# Designing a minibinder against a Roseateles DUF4402 protein

The target is a DUF4402 domain-containing protein from unclassified Roseateles.

Target sequence: MSPSSWPSTEARRRRIFRLAFPLFLLLAFSPSGGQSISSSINMSFGSFSAGGGGTISLTAGGARTKTGGVLLTSQGALPAAAQFTLSGTPSANVVISLPLDGTTQLDDGSGHFMALNSFVSSPGPVGTLSGGGTLMLSVGATLTVGNLQAPGSYSGFFTVTINYE

Starting binder sequence: KKRIYLIVMLFIERGSDGIWYGKPLGNRAIEVDDDDDDEEELEERMERLRREFREEMERLLEQ

Folding the sequences together gives this model.
Amino acid sequence: MSPSSWPSTEARRRRIFRLAFPLFLLLAFSPSGGQSISSSINMSFGSFSAGGGGTISLTAGGARTKTGGVLLTSQGALPAAAQFTLSGTPSANVVISLPLDGTTQLDDGSGHFMALNSFVSSPGPVGTLSGGGTLMLSVGATLTVGNLQAPGSYSGFFTVTINYE
Amino acid sequence: KKRIYLIVMLFIERGSDGIWYGKPLGNRAIEVDDDDDDEEELEERMERLRREFREEMERLLEQ
């Protein structure tokens, strides 16, 4: 099962990641020059009404736009692009890989979906760490909401790959 | 060479008011050293993360 819902168009055996401890361990034990990453802001599309269906896009800068009949509202958590701080060798290059369109969706466990597509990042697809050894990475995406989207709780995840050169 | 996989998690649910709400969830990261890690070990780490993600989502749905 989970392998088939795992990025089925990419991986096939793929293969992959860190529990909180491994990320904590790297931050705790390799501050003086190791490559690492920390999460600064969790992604959120904020609140909205599905209306007649459409899309909600988050830019890498965190701006929210929409198409179709979706109505953006201001309840609950604020909308935000995902934001991370990469650390590593000063002036090093990184290659940032985002999911391909058609590979990511949120599901309600009952056969209903909201697709995620049009991933964007800032910087991207190549970034360079500062002279102080850091780089801020922001990631946005576009959520598709259907006309008469089935009520429920939709969840999922996607993977951003960072290769240090 | 070092590679990091960032796992971005999303959870969106419809409230009784008819409005959909995103709940921010903590992200996860997996660090892979091409010299030290093998594909079987990586697959095991991935399967653990998928299981933990599923369990976390189930817990949130019980609230």

All structures here are computed, and every verdict on binding is a prediction drawn from a modeled interface, not a measurement.

## L10I

Problem: Binder L10, in the first strand, lies against target M43, F45, L106, L116 and F158. How does isoleucine compare?

Solution: The variant ranks about the same, so the parent sequence stays. I10 loses L116 but keeps the rest, suggesting that this hydrophobic patch accepts either shape.

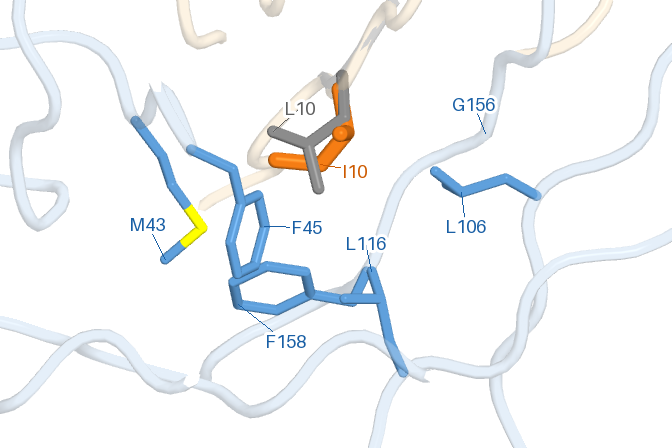
L10I with target M43, F45, L106, L116 and F158, showing the old side chain in gray, the new in orange and target residues in blue. Here and below, any dashes link polar atoms that lie close in one sampled model; some don't hold up in repeat predictions, and the text doesn't count them.

## M9L

Problem: Binder M9, in the first strand, only grazes target G156 and F157. What does leucine do?

Solution: The ranking holds level, and M9 stays. L9 rests against target F157, but binder N27 and F53 each lose a contact, possibly offsetting the gain.

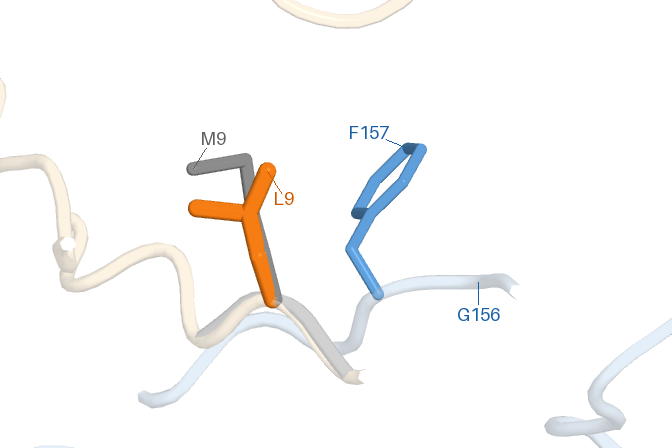
M9L beside target G156 and F157.

## R14F

Problem: Binder R14 touches target P151 and forms a backbone hydrogen bond with target G152. What if it becomes phenylalanine?

Solution: The variant ranks alongside the parent sequence and is not kept. Both interactions survive, so the positive charge appears dispensable.

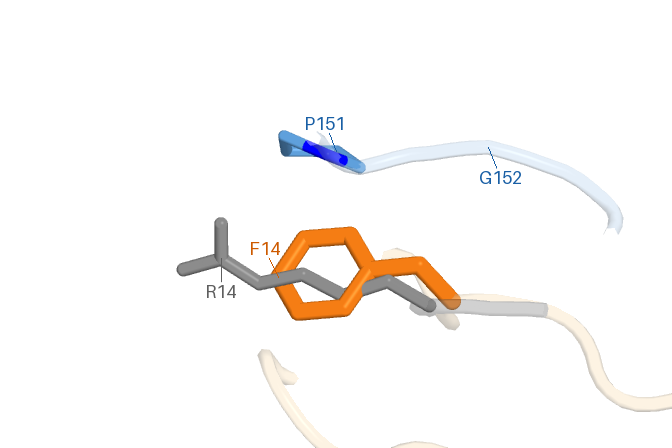
R14F beside target P151 and G152.

## E52D

Problem: Binder E52, on the helix, has no lasting contact with the target. Does shortening it to aspartate matter?

Solution: The ranking is essentially unchanged, and E52 stays. D52 keeps the charge and likewise sits outside the interface.

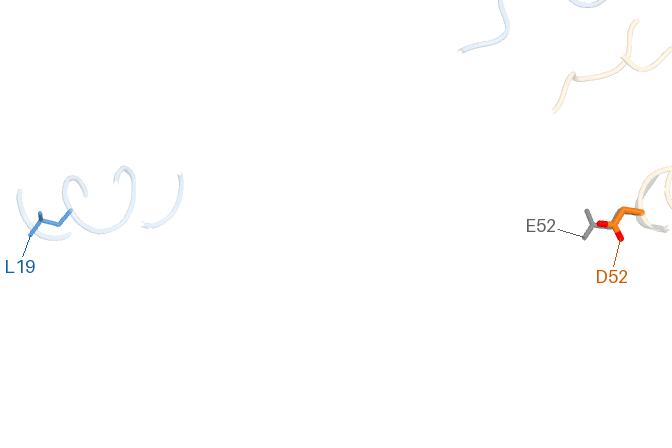
E52D, with target L19 drawn.

## V8T

Problem: Binder V8, in the first strand, contacts target M43, A82, F84 and F158, and pairs with the F158 backbone. How does threonine fare?

Solution: It ranks better, and V8T joins the parent sequence. T8 keeps valine's branched, strand-friendly shape but swaps a methyl for a hydroxyl, retaining only its interactions with F158. Binder M9 and R54 gain contact with target F157, while binder L6, P24 and L25 each lose an interaction. A subtle repositioning may help, but the contacts give no clear explanation.

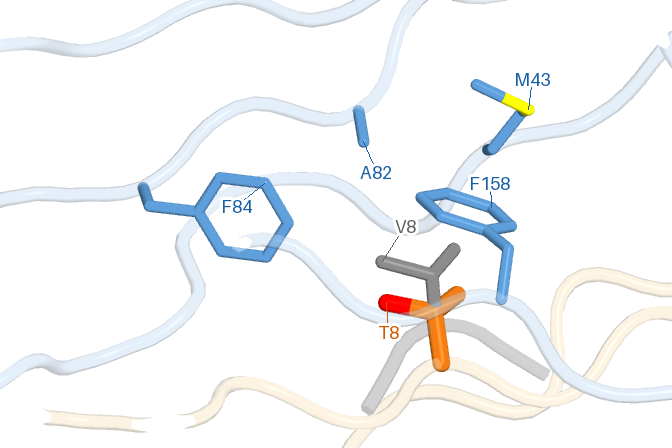
V8T with target M43, A82, F84 and F158.

## K1N

Problem: Binder K1, at the N-terminus, lies against target E165. What follows from switching to asparagine?

Solution: This variant ranks far worse and is dropped. N1 scarcely reaches target Y164 and E165, and binder K2 loses target Q35. Lysine's length and positive charge probably suit the acidic end of the target.

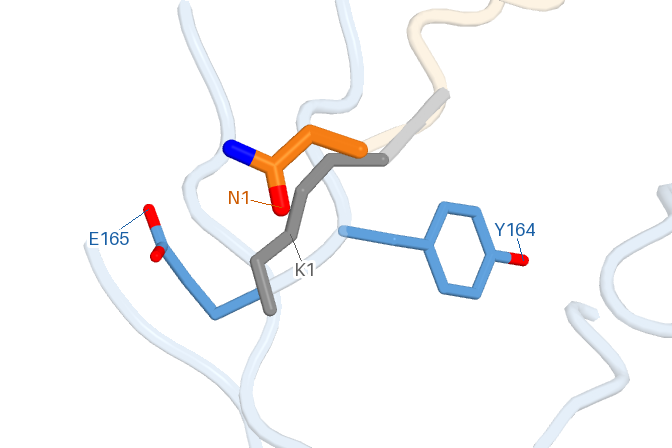
K1N near target Y164 and E165.

## G22W

Problem: Binder G22, in the second strand, makes a backbone hydrogen bond with target G46. What happens with tryptophan here?

Solution: It ranks worse, so glycine stays. W22 keeps that bond, adds one to the backbone of target M43, and touches target S44, F45, G46, L106 and L143. However, binder I12 loses L106 and L143, and binder L10 loses M43. The large ring seems to displace well-fitted neighbors.

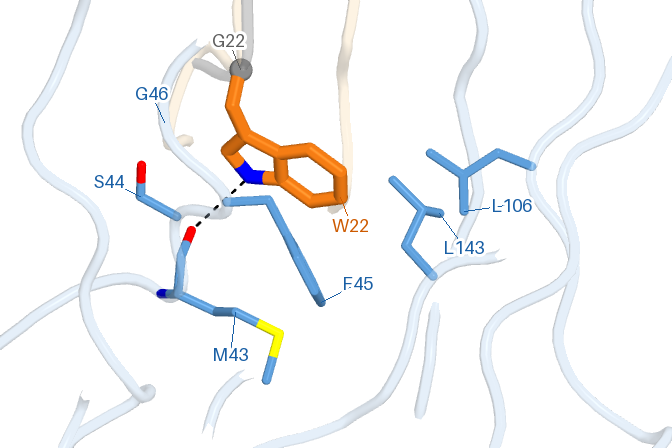
G22W among target M43, S44, F45, G46, L106 and L143.

## I4V

Problem: Binder I4, in the first strand, meets target S36, I37 and Y164 and pairs with the backbone of target I162. How does valine compare?

Solution: Valine ranks worse and is set aside. The backbone bond survives, but the side chain touches only I37. Isoleucine's extra carbon likely helps it span this site.

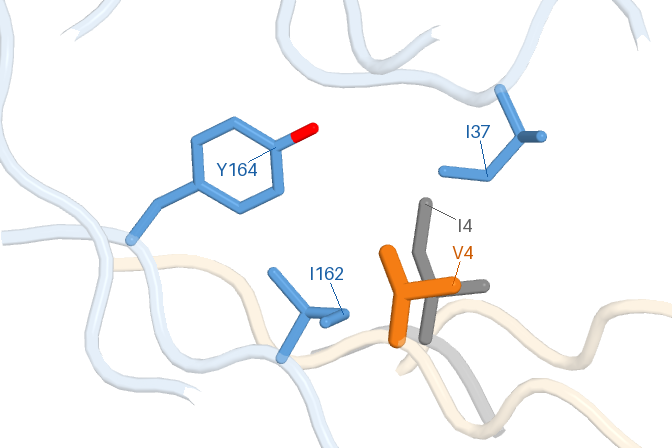
I4V with target I37, I162 and Y164, the old binder laid onto the new pose.

## R14N

Problem: Binder R14 sits against target P151, its backbone bonded to target G152. What does asparagine do?

Solution: The variant ranks worse, and R14 remains. Both interactions persist, though binder P24 loses target S44, so the local contacts do not explain the drop. Since phenylalanine is tolerated, a larger side chain may cover P151 better.

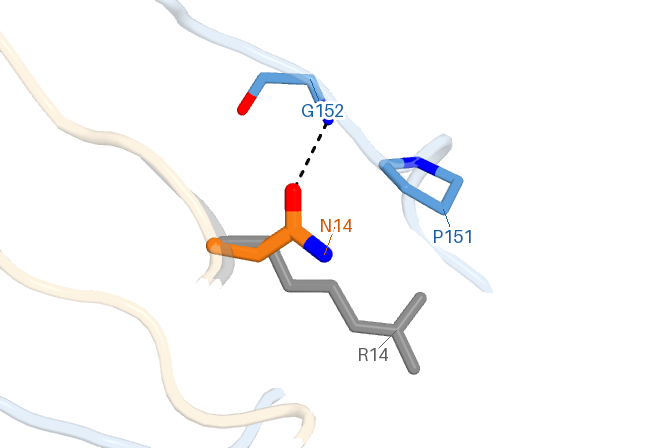
R14N beside target P151 and G152.

## L6F

Problem: Binder L6, in the first strand, contacts target I37, F84 and V160 and pairs with the V160 backbone. How does phenylalanine fare?

Solution: It ranks worse than the parent sequence and is discarded. F6 reaches target L86 and I162 and loses side-chain contact with V160. Despite its wider reach, the rigid ring may fit awkwardly.

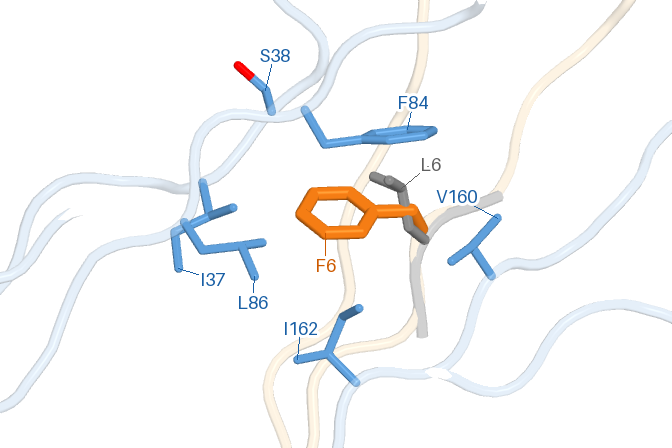
L6F with target I37, F84, L86, V160 and I162.

## Y21F

Problem: Binder Y21, in the second strand, rests on target S47, Q75 and G76. What happens without its hydroxyl?

Solution: The change ranks far worse, so tyrosine stays. F21 merely brushes target G46 and S47, and binder G22 loses its backbone bond to G46. The hydroxyl may seat the ring on this polar surface, steadying the strand.

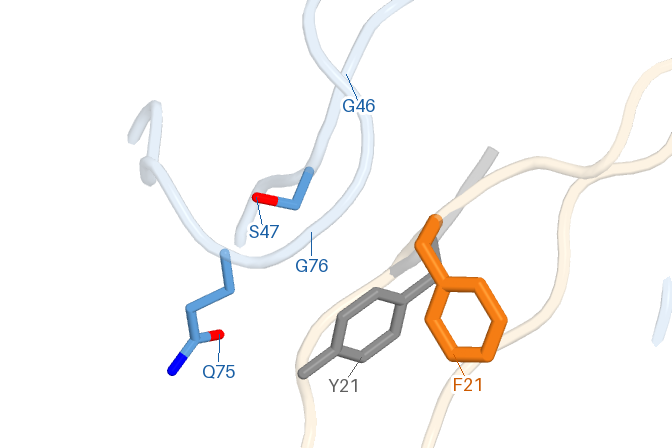
Y21F with target G46, S47, Q75 and G76.

## G22P

Problem: Binder G22 pairs through its backbone with target G46. What does proline bring?

Solution: Proline ranks far worse and is not kept. It touches target S44, G46 and A77, but the hydrogen bond disappears. With no amide hydrogen and a constrained backbone, it probably disrupts strand pairing.

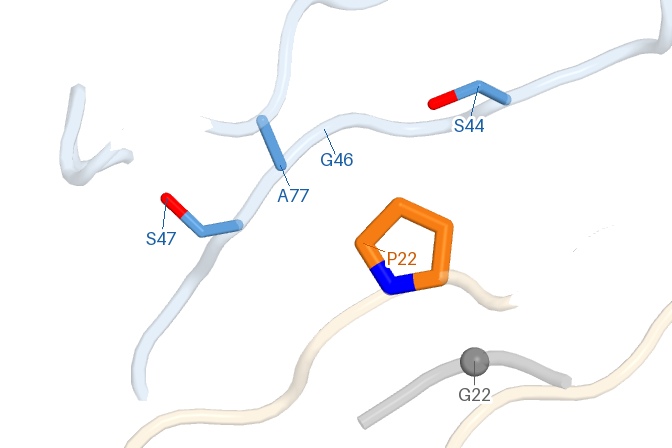
G22P with target S44, G46, S47 and A77.

## I12V

Problem: Binder I12, in the first strand, contacts target F48, L106 and L143 and pairs with the backbone of target Y154. How does valine compare?

Solution: The variant ranks far worse, leaving I12 in place. V12 keeps the backbone bond but loses all three side-chain contacts. Being one carbon shorter, it likely leaves this hydrophobic pocket underfilled.

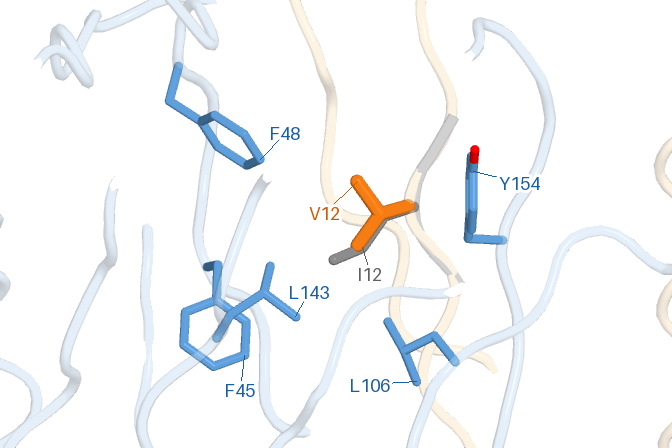
I12V with target F48, L106, L143 and Y154.

## L6E

Problem: Binder L6 touches target I37, F84 and V160. What if it becomes glutamate?

Solution: The two rank about equally, and L6 stays. E6 keeps I37, F84 and the backbone bond to V160, while binder N27 gains a hydrogen bond to target N42. Glutamate's flexible stem may supply enough nonpolar contact while its charge points toward water.

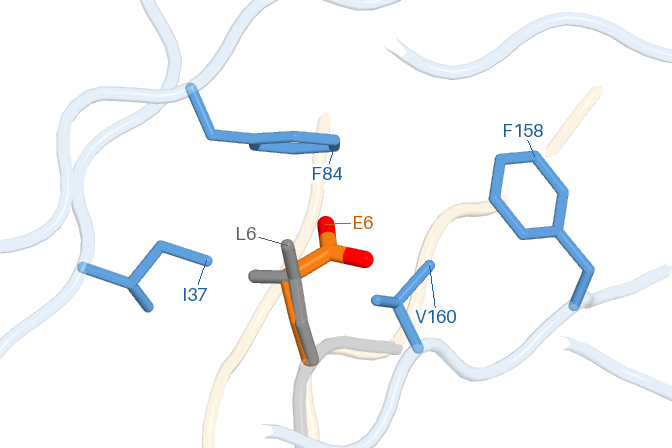
L6E with target I37, F84, F158 and V160.

## I7P

Problem: Binder I7, in the first strand, lies against target F157. What does proline do there?

Solution: It ranks far worse and is dropped. P7 still touches F157, but binder L10 loses target L106 and binder R54 loses F157. Proline probably distorts the strand, with effects beyond its own position.

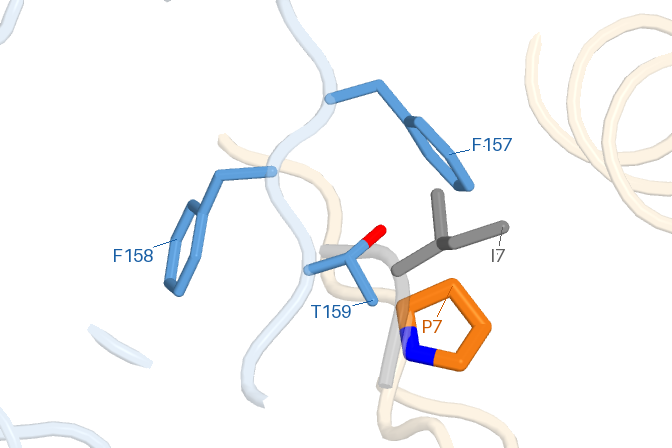
I7P with target F157, F158 and T159.

## T8P

Problem: Binder T8 touches target F158 and pairs with its backbone. How does proline fare?

Solution: The variant ranks worse, so T8 remains. P8 adds contacts with target A82 and F84 and keeps a backbone bond to F158, but it can no longer donate one. Poorer strand geometry may outweigh the added packing.

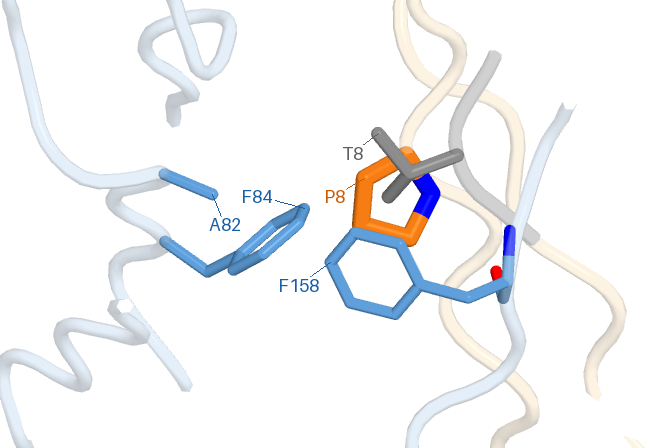
T8P with target A82, F84 and F158.

## K1S

Problem: Binder K1 reaches target E165. What happens with serine?

Solution: Serine ranks worse, and lysine stays. S1 makes only glancing contact with target Y164 and E165. As with asparagine, lost reach and charge are the likely cause.

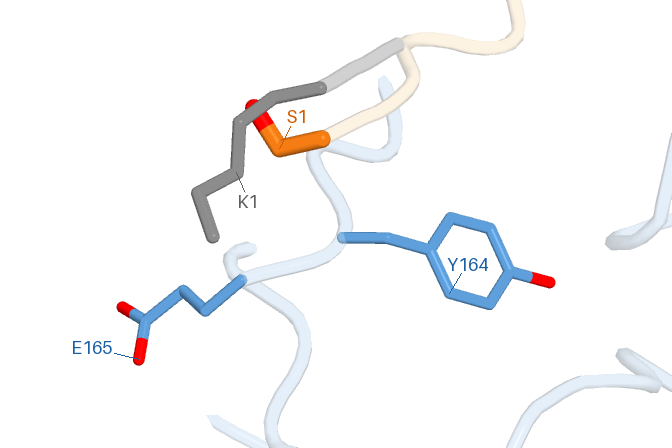
K1S near target Y164 and E165.

## F11L

Problem: Binder F11, in the first strand, lies over target S153. How does leucine compare?

Solution: This change ranks worse and is not kept. L11 still touches S153, so the contacts leave the result unexplained. The aromatic ring may cover the surface better or support the binder's own fold.

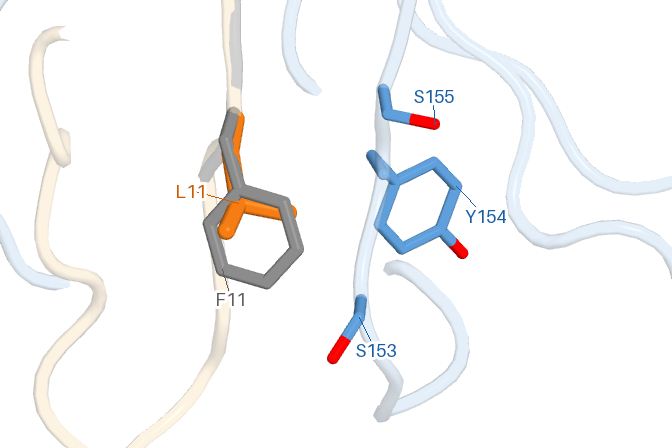
F11L with target S153, Y154 and S155.

## L6I

Problem: Binder L6 meets target I37, F84 and V160, with a backbone bond to V160. What does isoleucine do?

Solution: It ranks better, and L6I enters the parent sequence. I6 keeps I37, F84 and the backbone bond, with no new contacts. Its branching near the backbone favors strands, which may matter more here than bulk or hydrophobicity, given the phenylalanine and glutamate results.

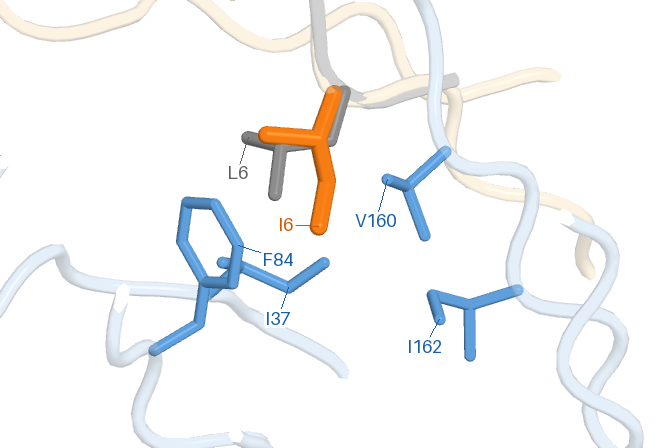
L6I with target I37, F84, V160 and I162.

## The resulting design

The best design carries V8T and L6I. It ranks far better than the starting binder, and its interface is predicted with confidence.

Final binder sequence: KKRIYIITMLFIERGSDGIWYGKPLGNRAIEVDDDDDDEEELEERMERLRREFREEMERLLEQ

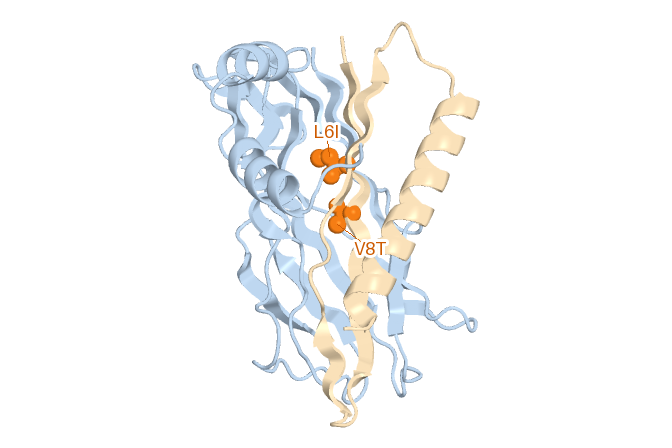
The final complex, with the target pale blue, the binder pale orange and side chains that differ from the start as orange spheres.

## What this target wants from a binder

The predictions favor a binder whose first strand pairs with the target backbone from G152 to Y164, while its second pairs with target G46 and F48. Proline is disfavored at binder positions 7, 8 and 22, all within these strands.

Hydrophobic side chains appear to anchor the pairing. Binder positions 4 and 12 favor isoleucine over the shorter valine, especially 12, which faces target F48, L106 and L143. Position 10 accepts leucine or isoleucine. Strand-friendly isoleucine and threonine do best at 6 and 8. Binder W20 makes broad contact around target F48, M114 and Y154, although no variant tests it.

Elsewhere on the binder, the predictions favor lysine at 1 near target E165, phenylalanine at 11, a large residue at 14, tyrosine with its hydroxyl at 21 and glycine at 22. Positions 9 and 52 tolerate conservative changes. Avoid short neutral residues at 1 and bulky rings at 6 or 22, where reaching more of the target still ranks worse.